Editing a nanobody against a bacterial toxin

How can a protein grip a surface that is both charged and oily? This site, on a toxin from the Bacteroidota/Chlorobiota group, mixes lysines and an aspartate with hydrophobic side chains on a helix and a nearby loop. A binder must cover the oily parts without burying polar groups that have no partner.

The target sequence: MTYKFDVEKFLIDFKHKLKIFDIIFTDRDKNRNALLELGITPQQRLEYIKSLEVENYSSGPHKDTNDTNMPDYWVYGKEINSKEVYIKINFGTMNNPVICMSFHIAEYNLDYPLKGKKE

The starting nanobody: EVQLAESGGGLVEPGGSLRLSCAASGRTGSIPIMGWGRQAPGKQRELVATIFYSGTTDYVDSVKGRFTISRDNAKNTVYLQMNSLKPEDTAVYYCNAKAVDSDGYLSESWGQGTQVTVSS

Every structure and outcome here is computed, and none is measured. Residues are numbered sequentially along each chain, not by an antibody scheme. Edits are always to the binder, and each variant is compared with the template, the best design so far.

Q: In the binder's CDR1 loop, P32 rests against target H16. In CDR2, D58 touches target M94 and hydrogen-bonds to its backbone. Does P32Y+D58N leave predicted binding unchanged?

A: No, it falls sharply, and no reliable complex emerges. Tyrosine may be too bulky, or the neutral amide may be a poorer partner for M94, but the pair cannot tell us which.

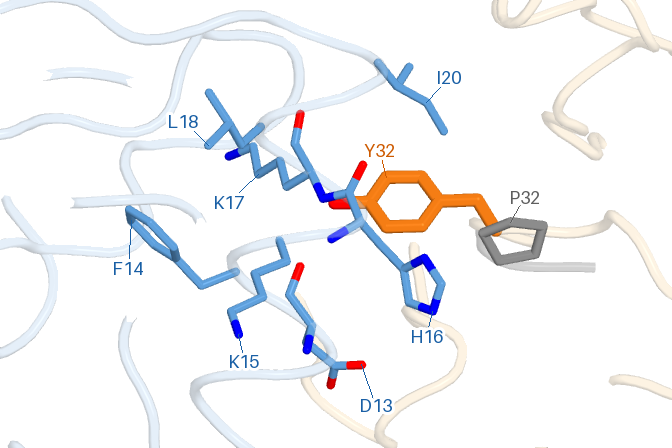
P32Y overlaid on the template's pose near target H16 and I20, with the old side chain gray, the new one orange and target residues blue. These views use one predicted model apiece and draw its polar contacts as dashes; only those that persist from model to model count as bonds in the text.

Q: I33 in CDR1 contacts target I20 and F21. T56 in CDR2 touches target D13 and F91, and hydrogen-bonds to D13 through both backbone and side chain. Does I33N+T56V favour binding or disfavour it?

A: The prediction strongly disfavours it, leaving the pose uncertain. One edit puts a polar group against an oily patch and the other removes a hydroxyl, so either could be responsible.

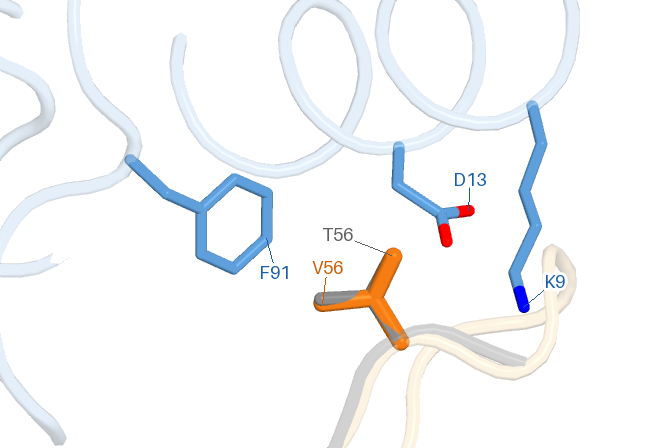
T56V overlaid on the template's pose beside target K9, D13 and F91.

Q: Can I order T56L, changing only that threonine beside target D13 and F91, without worrying about losing binding?

A: No, a large drop is expected. With no dependable pose, we can only suspect that leucine's shape or its lack of a hydroxyl suits this template poorly.

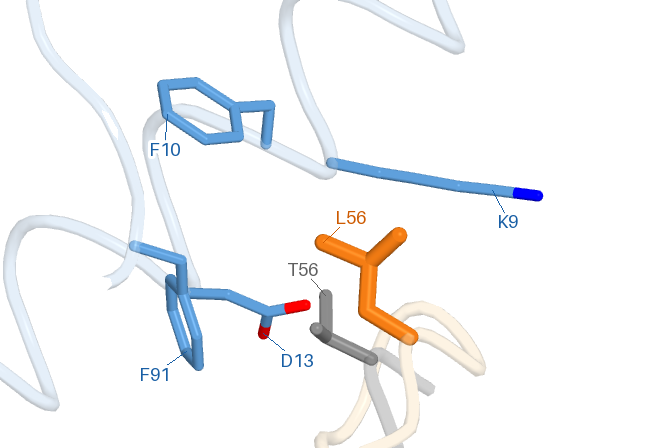
T56L near target F10, D13 and F91.

Q: S54 in CDR2 touches target K9 and makes a backbone hydrogen bond to D13. Tell me whether S54G gains or loses predicted affinity.

A: It gains, and becomes the template. G54 gives up the K9 contact but keeps the bond, and the binder's G55 adds another backbone bond to D13. Glycine's flexibility probably lets the loop curl around the carboxylate.

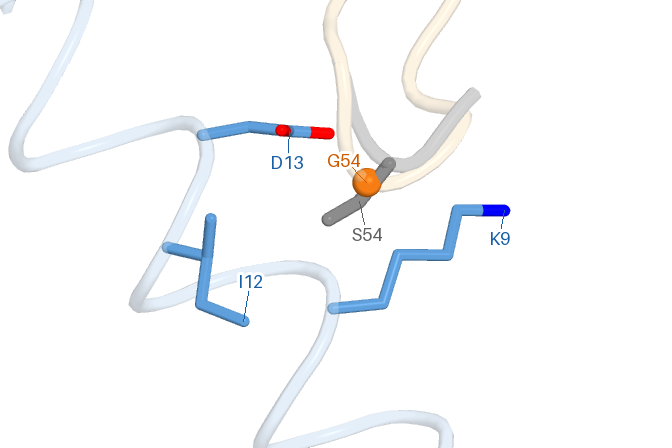
S54G near target K9, I12 and D13.

Q: F52 in CDR2 lies against target D13, K17 and F91, while G54 bonds to D13. I'm curious whether F52Q+G54V holds the target more firmly than the template does.

A: No, far less firmly in the model, which finds no convincing pose. Losing the ring and stiffening the loop are both plausible causes.

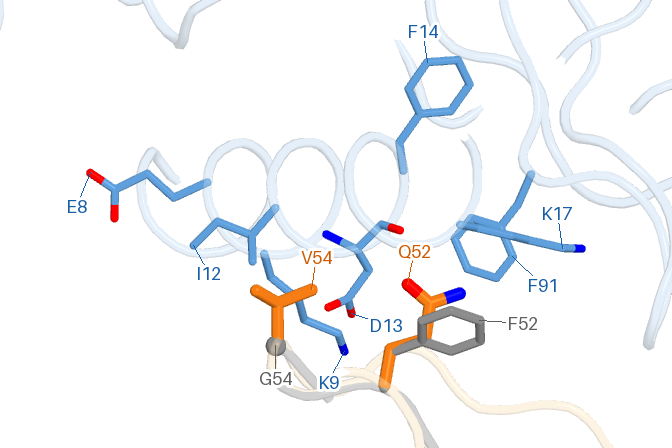
F52Q+G54V overlaid on the template's pose near target D13, K17 and F91.

Q: G54 meets target D13 through its backbone alone. Does G54Y leave predicted binding unchanged?

A: No, it goes down. Y54 keeps its bond and reaches target K9 and I12, and the binder's D58 picks up target T93, but G55 loses its bond to D13. That bond seems to be worth more than the added contact.

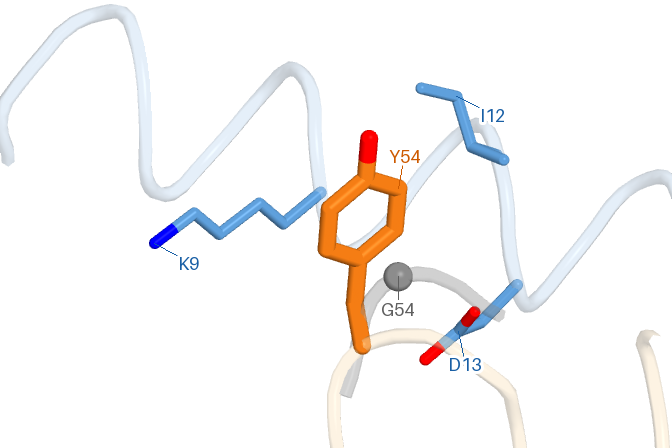
G54Y beside target K9, I12 and D13.

Q: Next door, the backbone of G55 also bonds to target D13. Does G55Q favour binding or disfavour it?

A: It is predicted to disfavour it heavily. Q55 only grazes target K9 and D13, and the bond is gone. This turn may need a backbone shape that only glycine adopts easily.

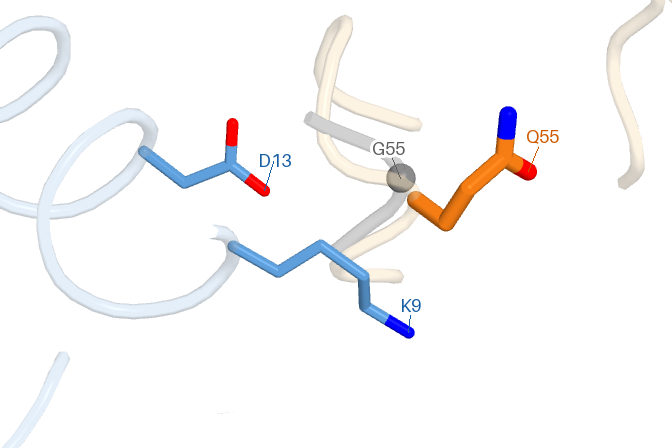
G55Q near target K9 and D13.

Q: Can I order F52N, replacing just the ring against target D13, K17 and F91, without worrying about losing binding?

A: No, binding is expected to fall steeply, and no credible pose remains. A small amide probably cannot replace the ring's broad contact with F91 and the hydrocarbon stem of K17.

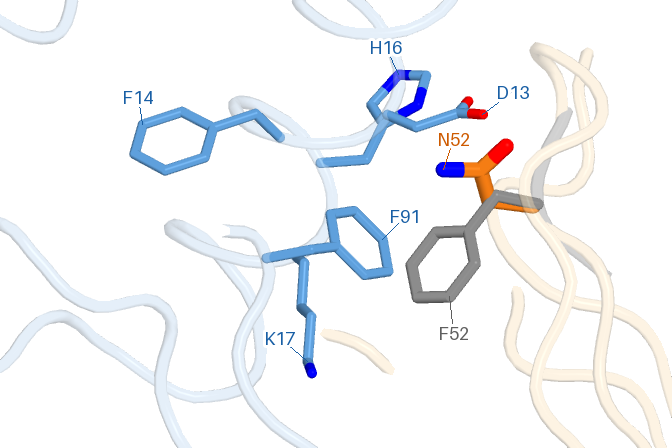
F52N overlaid on the template's pose near target D13, K17 and F91.

Q: T56 still bonds to target D13 and touches F91. Tell me whether T56N gains or loses affinity.

A: It loses a great deal in the prediction, with no settled pose. Asparagine can donate hydrogen bonds too, so polarity alone appears insufficient here.

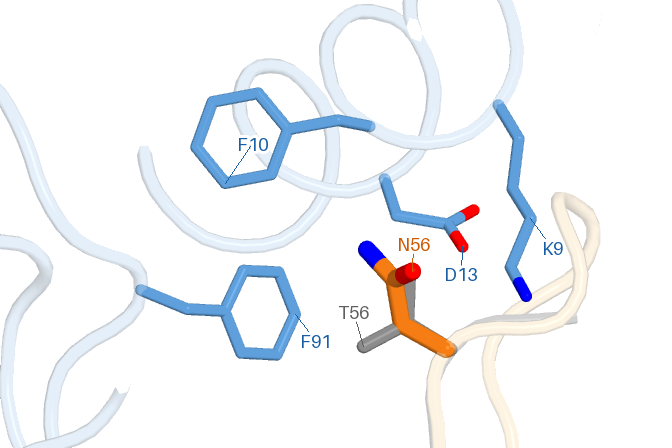
T56N overlaid on the template's pose near target F10, D13 and F91.

Q: In the current template, P32 touches target H16 and I33 touches target I20. I'd appreciate your insight: does P32L+I33M hold the target more firmly?

A: Yes, it is modelled as firmer, and both edits carry forward. L32 spans H16 and I20, while M33 reaches I20 and F21. Elsewhere, the binder's Y53 meets H16, and its framework L47 makes a backbone hydrogen bond to target N95. Better coverage of the oily patch is a likely reason, though neither edit can claim the credit alone.

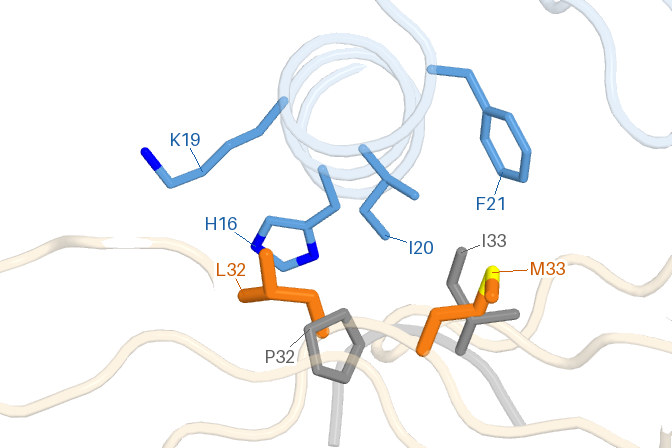
P32L+I33M near target H16, I20 and F21.

Q: L32 now covers target H16 and I20. Does L32F leave predicted binding unchanged?

A: No, it drops a long way. F32 touches the same two residues, but the binder's M33 and L106 lose I20, and its Y53 loses H16. The rigid ring seems to prop its neighbours away from the helix.

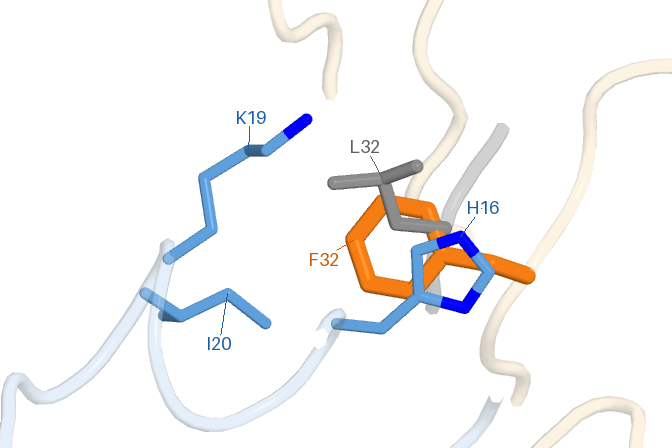
L32F near target H16, K19 and I20.

Q: F52 contacts target D13, K17 and F91, and G55 bonds to D13. Does F52H+G55K favour binding or disfavour it?

A: It greatly disfavours computed binding, and the pose is unresolved. Both positions have already proved sensitive to single edits, so we cannot assign the blame.

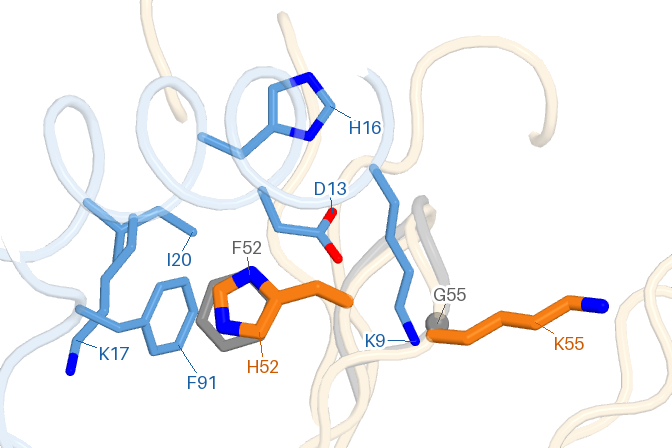
F52H+G55K overlaid on the template's pose near target D13, K17 and F91.

Q: G54 sits at the acidic target D13, bonding through its backbone. Can I order G54R without worrying about losing binding?

A: No, the predicted loss is large, with no trustworthy pose. Arginine might in principle pair with D13, but it could also disturb the turn and repel target K9.

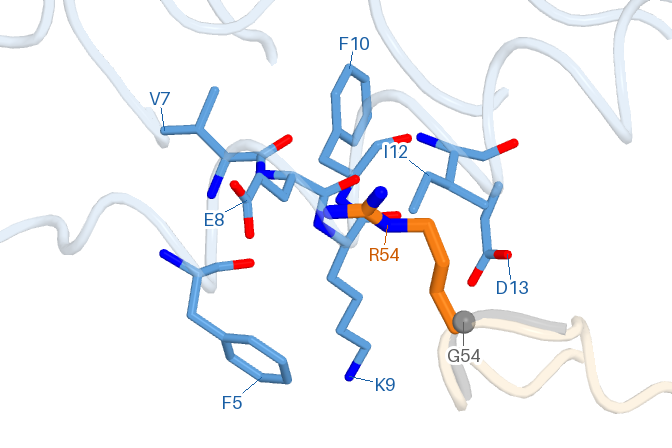
G54R overlaid on the template's pose near target K9, I12 and D13.

Q: Starting from that same backbone bond to target D13, tell me whether G54P gains or loses affinity.

A: It loses much of its computed affinity and has no clear pose. Proline lacks a backbone NH to donate and restricts the turn, which probably explains the loss.

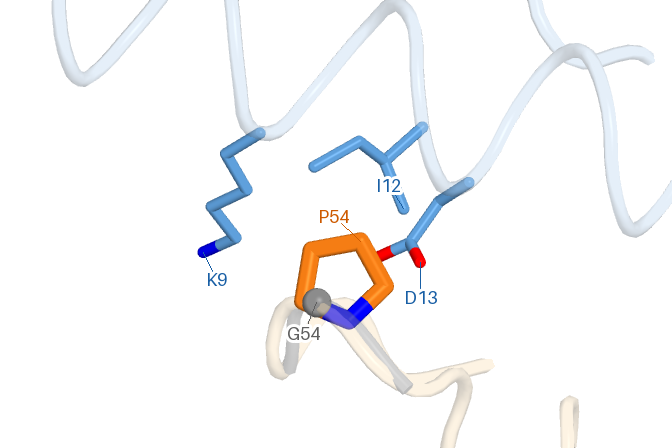
G54P overlaid on the template's pose beside target K9, I12 and D13.

Q: Return to F52, against target D13, K17 and F91, and to G55, bonded to D13. I'm curious whether F52R+G55S binds more firmly than the template.

A: No, much less firmly by prediction, and the model cannot place it with confidence. Arginine brings a positive charge near K17 and serine may strain the turn, but their effects are not separated.

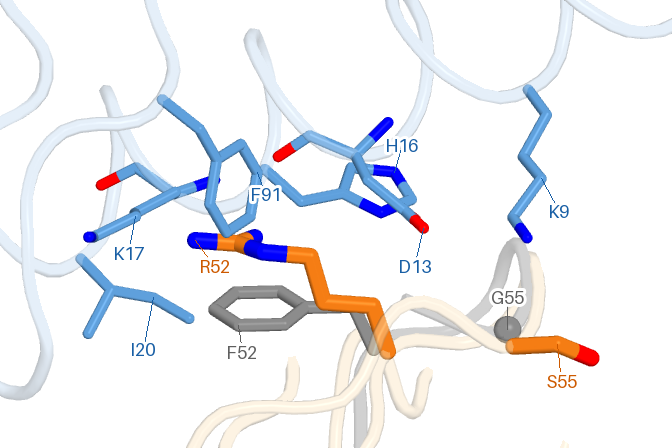
F52R+G55S overlaid on the template's pose near target D13, K17 and F91.

Q: G104 in CDR3 has no lasting contact with the target. Does G104Q leave predicted binding unchanged?

A: Yes, about unchanged, so the template keeps its glycine. Q104 makes a backbone hydrogen bond to target K19, but a bond at the rim may merely replace one to water.

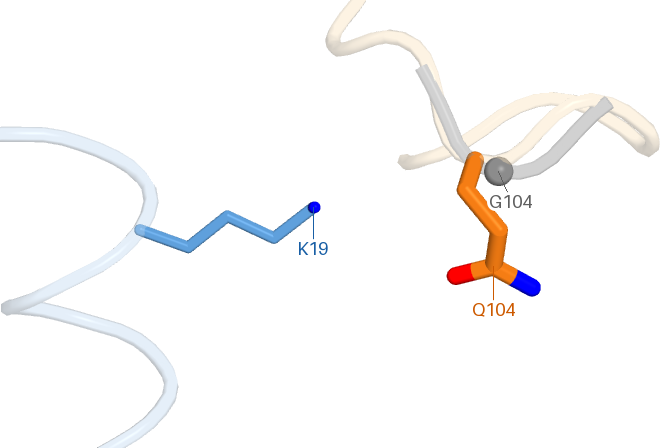
G104Q near target K19.

Q: Consider F52 on target D13, K17 and F91 together with G54 and its bond to D13. Does F52A+G54P favour binding or disfavour it?

A: The model disfavours it severely and offers no firm pose. G54P does as much alone, so this says little about alanine.

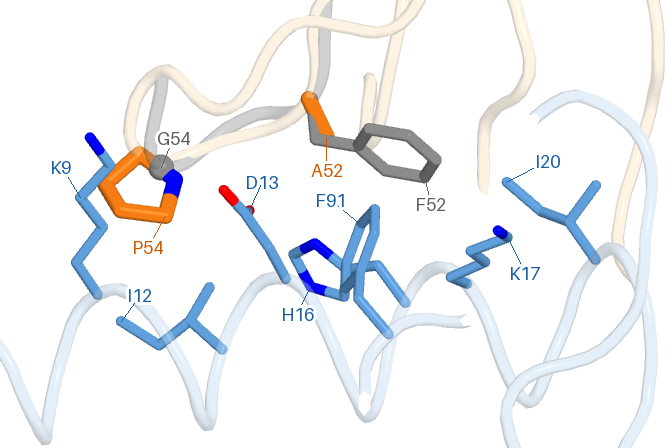
F52A+G54P overlaid on the template's pose near target D13, K17 and F91.

Q: T56 contacts target F91 and D13, bonding to the latter through backbone and side chain. Can I order T56I without worrying about losing binding?

A: Yes, binding is predicted to improve, and this becomes the template. I56 loses the hydroxyl's bond but keeps the backbone bond and both contacts, and adds target F10. The binder's Y53 gains a backbone bond to D13, perhaps compensating for the hydroxyl.

Isoleucine branches at the first side-chain carbon, as threonine does, and may preserve a fit that leucine and asparagine cannot. Valine shares that branching but was tried only with I33N. All three were tested on earlier templates, so context may matter too.

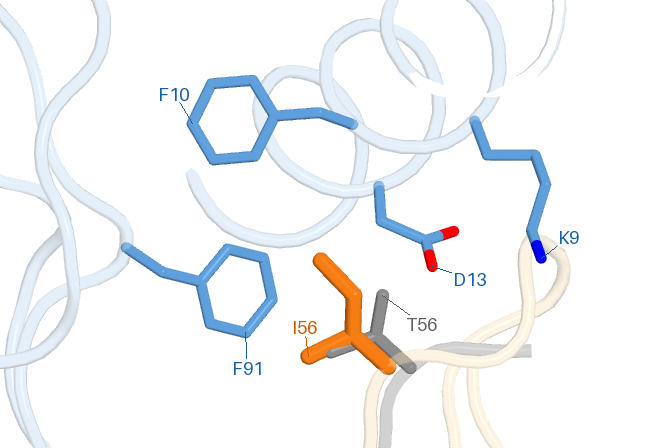
T56I near target F10, D13 and F91.

The best design overall carries P32L+I33M+S54G+T56I. It is predicted to bind far better than the start, with a confidently modelled interface.

Its sequence: EVQLAESGGGLVEPGGSLRLSCAASGRTGSILMMGWGRQAPGKQRELVATIFYGGITDYVDSVKGRFTISRDNAKNTVYLQMNSLKPEDTAVYYCNAKAVDSDGYLSESWGQGTQVTVSS

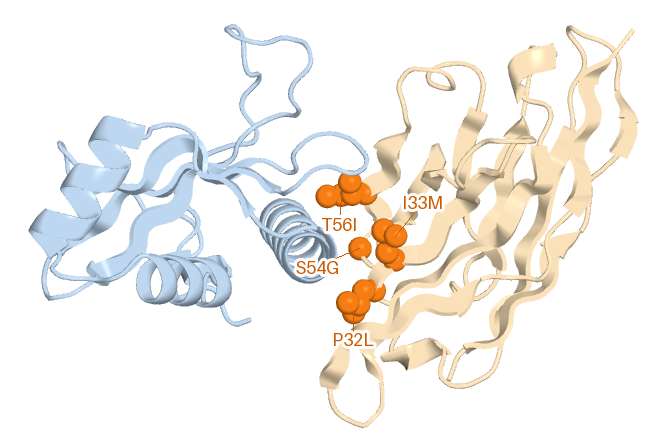
The final complex, with the target pale blue, the binder pale orange and side chains that differ from the start as orange spheres.

What does this target want? The predictions favour surrounding target D13 with backbone hydrogen bonds from binder positions 53 to 56, with glycine at 54 and 55. Beside that turn, they favour phenylalanine at 52 against target K17 and F91, and isoleucine at 56 against target F10 and F91. Over target H16 and I20, they favour flexible hydrophobic side chains, with leucine at 32 and methionine at 33 tested as a pair.

The binder's K98 and L106 also contact target I20, and its V100 touches target K19. Its T50, D58 and V60 meet target M94, and its L47 bonds to target N95. None of these binder positions was edited alone, so their preferences remain open.

The predictions argue against larger side chains or proline in the glycine turn, a small polar residue at 52, leucine or asparagine at 56, and an aromatic ring at 32. Here a new contact is worth little if it costs the bonds and packing around it.